# Changing a nanobody against the RNA polymerase alpha C-terminal domain

Target, the C-terminal domain of a bacterial RNA polymerase alpha chain: MKQSELRDILKLPIANSPLSHELKMVTETLGFHTFSDLLQNRTAYLLNLPGFNQHLIYEYVEFLETNQMGHLIDP

Starting nanobody (VHH, 115 residues): QLQLVESGGGLVQAGGSMRLSCAASRNIAYVLMGWHRQAPGKQRELVAKIRRKSYYIADSVKGRFTISRDNTKNTVYLQMNSLKVEDTAVYYCAARDIFTDEFYWGQGTQVTVSS

Predicted complex (target, then binder):
Amino acid sequence: MKQSELRDILKLPIANSPLSHELKMVTETLGFHTFSDLLQNRTAYLLNLPGFNQHLIYEYVEFLETNQMGHLIDP
Amino acid sequence: QLQLVESGGGLVQAGGSMRLSCAASRNIAYVLMGWHRQAPGKQRELVAKIRRKSYYIADSVKGRFTISRDNTKNTVYLQMNSLKVEDTAVYYCAARDIFTDEFYWGQGTQVTVSS
Repeated sequence: MKQSELRDILKLPIANSPLSHELKMVTETLGFHTFSDLLQNRTAYLLNLPGFNQHLIYEYVEFLETNQMGHLIDP
Repeated sequence: QLQLVESGGGLVQAGGSMRLSCAASRNIAYVLMGWHRQAPGKQRELVAKIRRKSYYIADSVKGRFTISRDNTKNTVYLQMNSLKVEDTAVYYCAARDIFTDEFYWGQGTQVTVSS
């Protein structure tokens, strides 16, 4: 994956992604706007925020896995 | 608690191949699994890591080592080909859980590459 493509994915607005409405609503309410915002947080921390739960964490992980970026979660 | 048990290490001649196994005590489907190594007098270094589909291989071993997993056996493998004396180290399996953020290490397995 080109460096420019990786940076584009990191700047992708969560609202414009194919994620579930629930995950988009939770992230918007909490002030996470891009995937870079999410990646700066450990998944254990996200799990404890209002509205997050295990199935939303799984959805987030699966999305990044599909884009070959899942190894960037919780470095 | 997640327990990790490495196996498959030993003595091998330079140019040879070896496969390390890391068996986990429970489901690792979303766990970030990895292999690290520590050579005598050196700091432990990342060799490879894998989540479900995505993986990373360190530049020093790229093209020679591959990482894979078998989720039905809760096991991760490190296939090491074209081994060099500089690959001599204790190899540690590592895991990080996405829900607890706990990091787990195996006890290590010695790989010794002779010239």

The site on the target is mostly helical. It offers hydrophobic surface at A44, L47, I57, Y58 and V61, acidic side chains at E62 and E65, and a further stretch at G70 and H71. Target loops add R42, I73 and D74.

Structures and binding outcomes here are all computed, and none is measured. Numbering is sequential along each chain, and residues below belong to the nanobody unless marked as the target's.

## Mutant 1: R51L

Leucine replaces R51 in CDR2. The starting design has no reliable placement on the target, so the arginine's contacts are unknown.

The mutant is a better predicted binder and becomes the best design so far. L51 rests against target I73, which probably suits a hydrophobic neighbour better than a charged one.

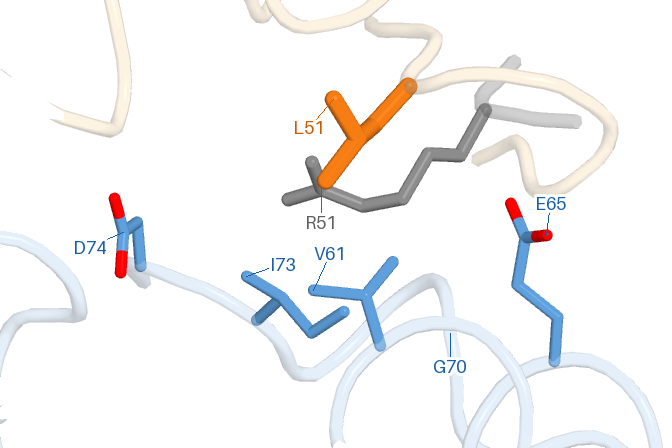
R51L with target V61, E65, G70, I73 and D74, showing the old side chain in gray, the new in orange and target residues in blue. Dashes in these pictures mark polar contacts in a single prediction; some don't hold up in repeat predictions, and the text doesn't count them.

## Mutant 2: R96H

In CDR3, R96 lies near another positive charge, target R42, and becomes histidine.

Predicted binding is about the same, so R96 stays. H96 hydrogen-bonds to target R42 and touches target D74. Any relief from repulsion may be offset elsewhere: Y30 and L51 gain contacts, but R52 loses its salt bridge to target E65.

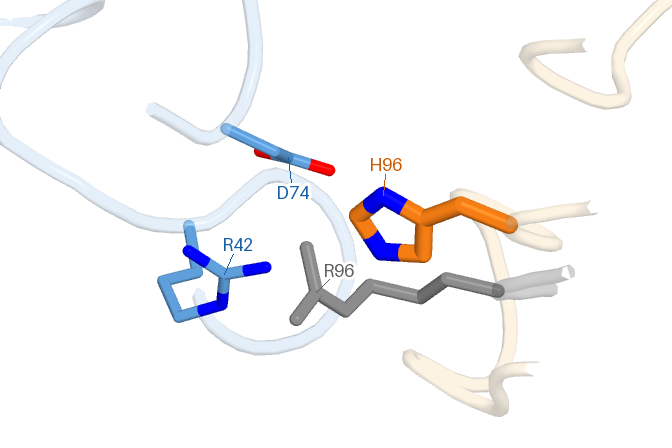
R96H beside target R42 and D74.

## Mutant 3: L32V and F99L

Two hydrophobic side chains shrink. L32 in CDR1 only grazes target I73 and D74, while F99 in CDR3 lies against target L47, Q54, I57 and Y58.

The result is a predicted gain, and both changes carry forward. L99 keeps the same partners, while V32 makes no lasting contact. Leucine may fit the patch more easily, or valine may let the loops settle differently; their contributions cannot be separated.

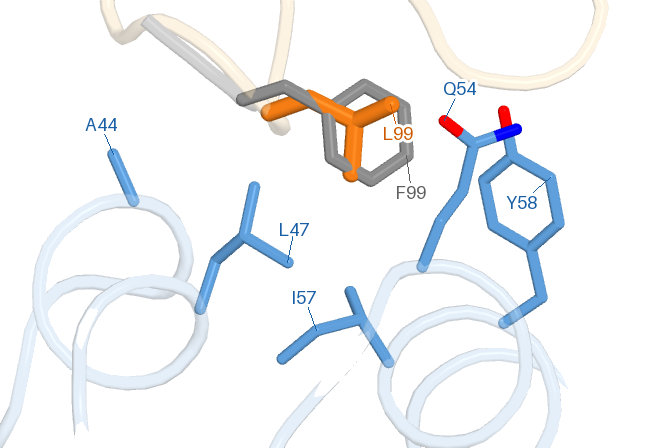
F99L among target A44, L47, Q54, I57 and Y58.

## Mutant 4: Y30F and R52Y

Y30 loses its hydroxyl and R52 becomes tyrosine. Beforehand, Y30 touches target Y58, V61 and E62, hydrogen-bonding to the last. R52 touches target E65 and forms a salt bridge with target E62.

This is a poorer predicted binder and is set aside. F30 still meets target Y58 and V61, and Y52 meets target E65, but neither reaches target E62. Removing both polar links to that carboxylate is a plausible cause.

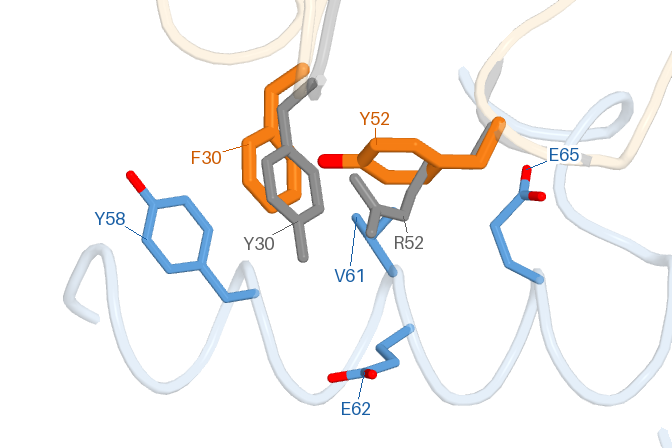
Y30F and R52Y with target Y58, V61, E62 and E65.

## Mutant 5: I98N and L99G

I98 becomes asparagine and L99 glycine. I98 contacts target V61 and I73 while its backbone hydrogen-bonds to target T43 and A44. L99 covers target L47, Q54, I57 and Y58.

A large predicted loss follows, and the pair is dropped. No dependable binding geometry remains, probably because a polar amide and a residue with no side chain cannot cover this hydrophobic surface. Glycine may also loosen the loop.

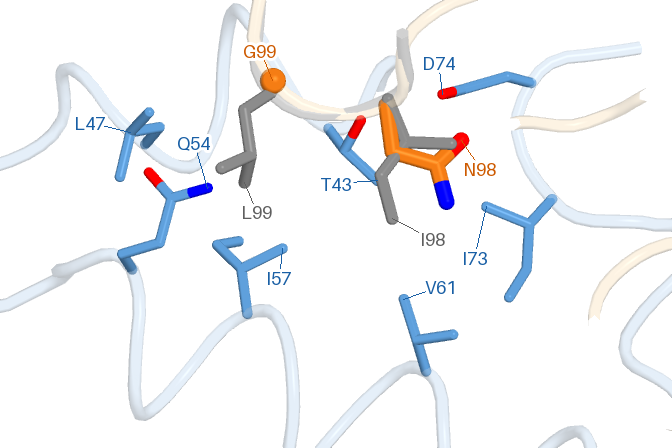
I98N and L99G with target T43, L47, Q54, I57, V61, I73 and D74.

## Mutant 6: A29D, Y56A and R96H

A29, which has no stable contact, becomes aspartate. Y56, resting on target H71, becomes alanine. R96, salt-bridged to target D74 but close to target R42, becomes histidine.

Together they make a better predicted binder, now the best design so far. H96 hydrogen-bonds to target R42 and touches target D74, A56 just brushes target H71, and D29 finds no partner. Reduced repulsion may help, but R96H alone makes little difference in mutant 2, so the credit belongs to the combination.

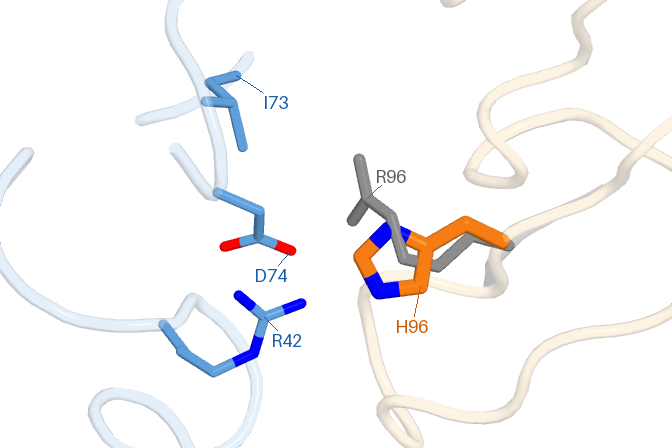
R96H with target R42, I73 and D74.

## Mutant 7: R52N and H96E

Asparagine replaces R52, which leans on target E65. Glutamate replaces H96, the partner of target R42 and D74.

The mutant is a far poorer predicted binder, with no trustworthy placement, and is discarded. Glutamate could in principle pair with target R42, but target D74 may repel it. N52 also gives up a positive charge beside an acidic surface.

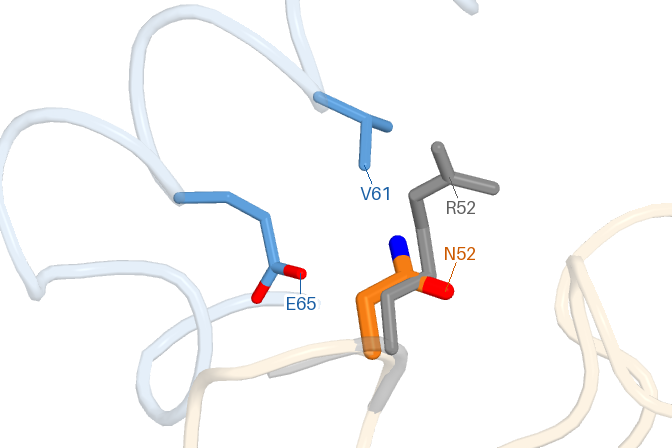
R52N, laid onto the earlier design's pose, with target V61 and E65.

## Mutant 8: I98Y and D101E

Both side chains grow. I98 touches target T43 and shares a backbone hydrogen bond with target A44. D101 forms a salt bridge with target R42, near the like charge of target D74.

The predicted loss is large, and neither change is kept. The complex no longer has a clear arrangement. Tyrosine may be too bulky here, or the longer acid may misplace the salt bridge.

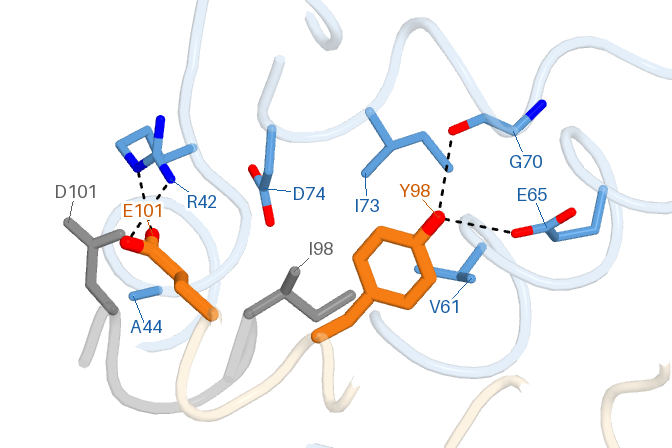
I98Y and D101E with target residues including R42, A44, V61, I73 and D74.

## Mutant 9: Y55T and F103T

Two aromatic residues become threonine. Y55 makes only glancing contact with target H71, as does F103 with target R42.

This brings a predicted gain, and both changes join the best design so far. T55 still skims target H71, and T103 has no lasting contact. Meanwhile H96 gains a hydrogen bond to target D74, which I98 now touches too. The benefit may be indirect, with smaller peripheral residues letting CDR3 seat better.

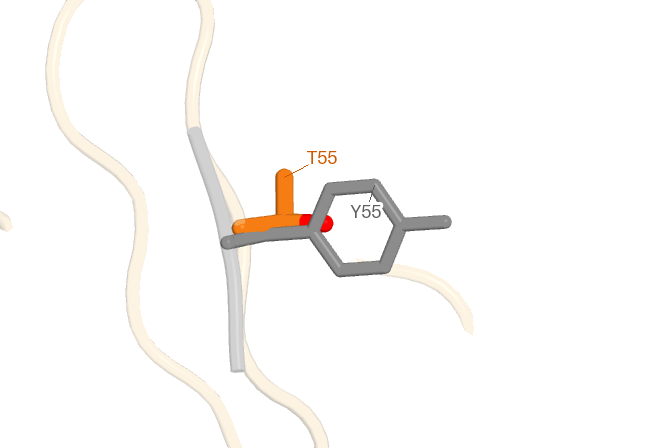
Y55T, with no target residue close enough to be drawn.

## Mutant 10: Y30M and D101W

Methionine replaces Y30, whose ring lies on target Y58 and V61. Tryptophan replaces D101, the salt-bridge partner of target R42.

A far poorer predicted binder results and is not kept. It cannot be placed reliably on the target. Losing the ring, losing the charge pair or adding tryptophan's bulk could each be responsible.

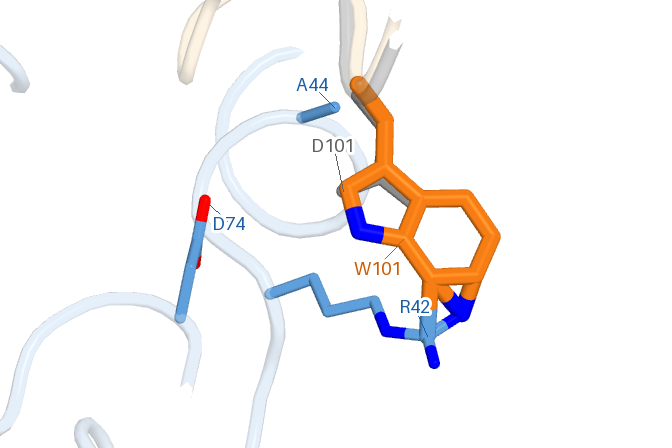
D101W beside target R42, A44 and D74.

## Mutant 11: L51H, H96Y and I98N

These changes converge on one target loop. L51 touches target I73, H96 hydrogen-bonds to target R42 and D74, and I98 sits against target T43, I73 and D74.

The trio gives a large predicted loss and is dropped. Its binding geometry is unresolved. Histidine and asparagine are probably poor companions for target I73, and tyrosine may not fit where H96 makes its bonds.

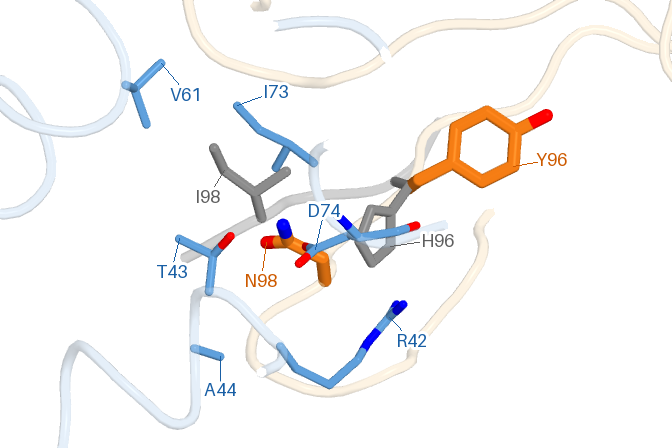
I98N and H96Y, laid onto the earlier design's pose, with target R42, T43, A44, V61, I73 and D74.

## Mutant 12: D97E and I98L

D97, with no stable contact, lengthens to glutamate. I98, against target T43, I73 and D74, becomes its isomer leucine.

Predicted binding holds about level, and the best design so far stands. L98 keeps those contacts and the backbone bond to target A44, and adds target V61, while E97 remains unengaged. Position 98 seems to tolerate different branching at the same size.

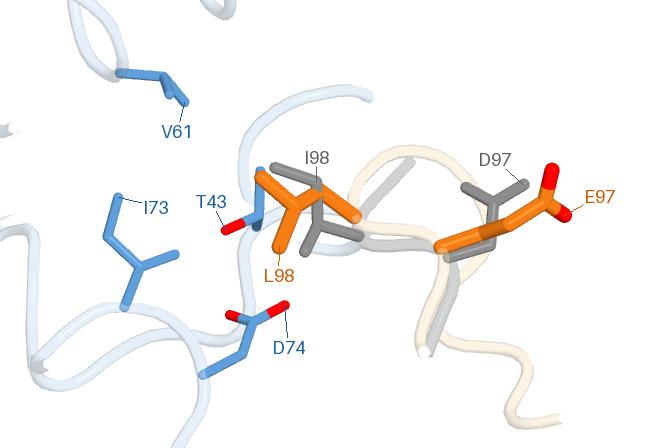
I98L and D97E with target T43, V61, I73 and D74.

## Mutant 13: Y30W, R52Y and L99H

Y30, on target Y58 and V61, grows to tryptophan. R52, now salt-bridged to target E65, becomes tyrosine. L99, on target L47 and Y58, becomes histidine.

This mutant is a much poorer predicted binder and is left behind. With no credible placement, the cause is uncertain: extra bulk, a lost charge pair and polarity on a hydrophobic patch are all candidates.

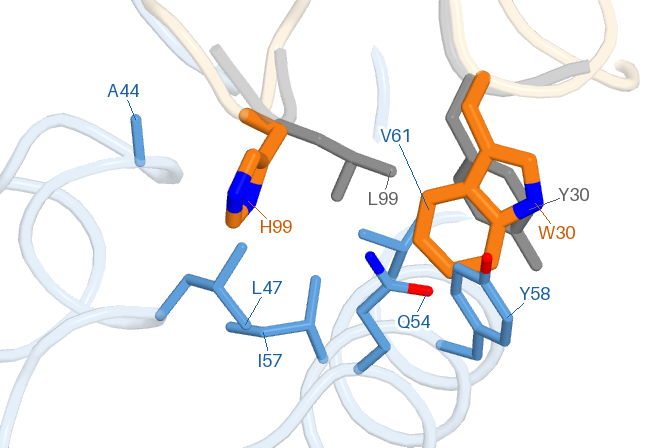
Y30W and L99H, laid onto the earlier design's pose, with target A44, L47, Q54, I57, Y58 and V61.

## Mutant 14: Y30E

Y30 changes alone, trading the ring that covers target Y58 and V61 for a carboxylate.

The predicted loss is large, so tyrosine stays. E30 hydrogen-bonds to target Q54 and still contacts target Y58, but leaves target V61. K49, R52 and S54 also lose contacts. The new bonds apparently cannot replace a ring on hydrophobic surface, and nearby target E62 may disfavor another acid.

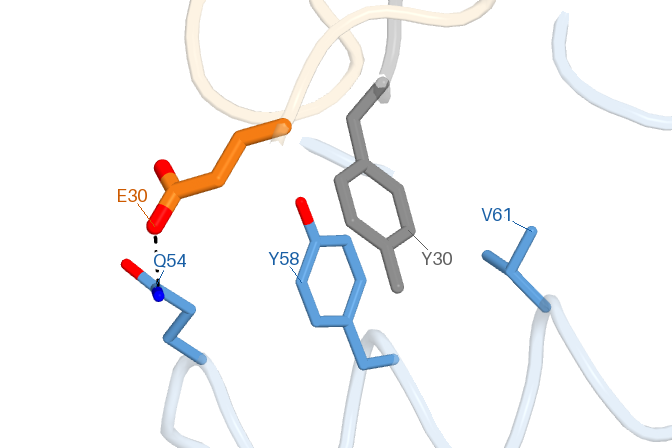
Y30E with target Q54, Y58 and V61.

## Mutant 15: K49S, K53S and S54I

In CDR2, two lysines become serine and a serine becomes isoleucine. K49 hydrogen-bonds to the backbone of target H71. K53 forms a salt bridge with target E62 and a backbone bond to target E65. S54 hydrogen-bonds to target E65 and lies against target G70.

The outcome is a far poorer predicted binder with no well-defined complex, and none of the changes is kept. Serines are probably too short to replace the lysines' links, while isoleucine lacks a hydroxyl and may crowd the helix.

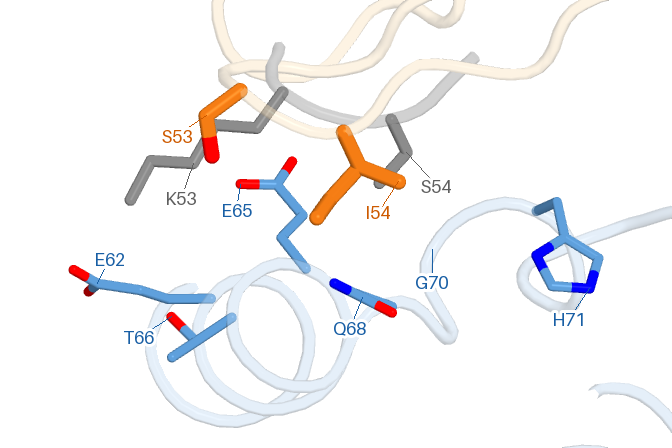
S54I and K53S with target E62, E65, T66, Q68, G70 and H71.

## Mutant 16: V31M and M33I

V31 becomes methionine and M33 isoleucine. Neither CDR1 residue has a persistent target contact.

A predicted loss rules the pair out. The new side chains also stay off the target, yet R52 loses its salt bridge to target E65 and I98 leaves target I73. Direct contacts do not explain this; altered packing within the nanobody may shift the loops.

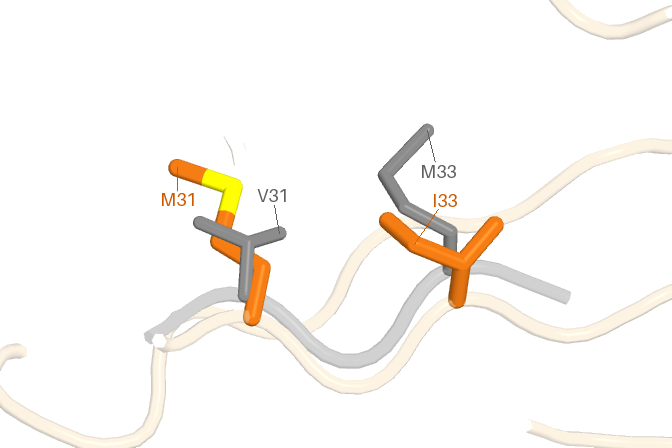
V31M and M33I, with no target residue near enough to be drawn.

## Mutant 17: M33I and I98L

M33, which makes no regular contact, again becomes isoleucine. I98, touching target T43, I73 and D74, becomes leucine.

Predicted binding is essentially unchanged, and neither change is adopted. L98 preserves isoleucine's contacts, and I33 makes no lasting ones. This suggests that the loss in mutant 16 involves V31M, alone or together with M33I.

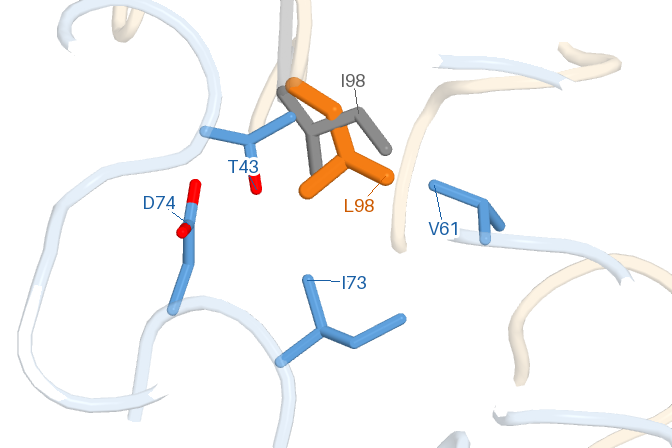
I98L with target T43, V61, I73 and D74.

## The resulting design

Mutant 9 is the best overall and a far better predicted binder than the start, with a confidently modelled interface. It carries A29D, L32V, R51L, Y55T, Y56A, R96H, F99L and F103T.

Its sequence: QLQLVESGGGLVQAGGSMRLSCAASRNIDYVVMGWHRQAPGKQRELVAKILRKSTAIADSVKGRFTISRDNTKNTVYLQMNSLKVEDTAVYYCAAHDILTDETYWGQGTQVTVSS

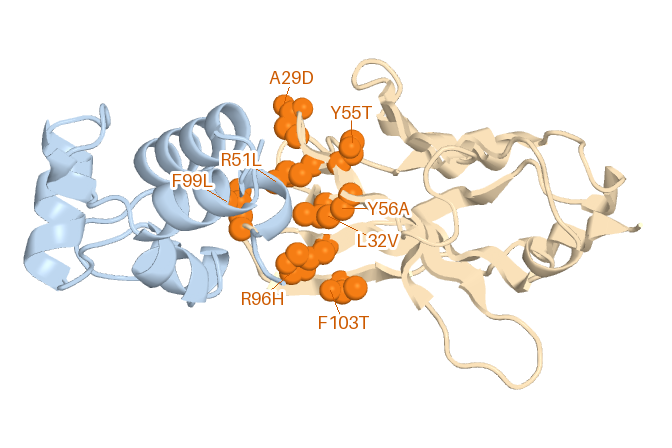
The whole final complex, with the target pale blue, the nanobody pale orange and side chains that differ from the start as orange spheres.

## What this target wants from a binder

The predictions favor medium-sized aliphatic side chains on the hydrophobic surface: leucine at 51 against target I73, isoleucine or leucine at 98 with its backbone bonded to target A44, and leucine at 99 against target L47 and Y58. Tyrosine is favored at 30, over target Y58 and V61.

Around these, they favor complementary polar groups. R52 and K53 pair with target E65 and E62, small S54 hydrogen-bonds to target E65, and K49 reaches the backbone of target H71. H96 bridges target R42 and D74, while D101 pairs with target R42. Smaller residues at the peripheral positions 32, 55, 56 and 103 accompany predicted gains, though none is tested alone.

The clearest thing to avoid is glutamate at 30. Combined changes also argue against polar residues at 51, 98 or 99, large rings at 96, 98 or 101, an acid at 96, and stripping the positive charges from 49, 52 and 53. Even positions that do not touch the target, such as 31, may affect predicted binding.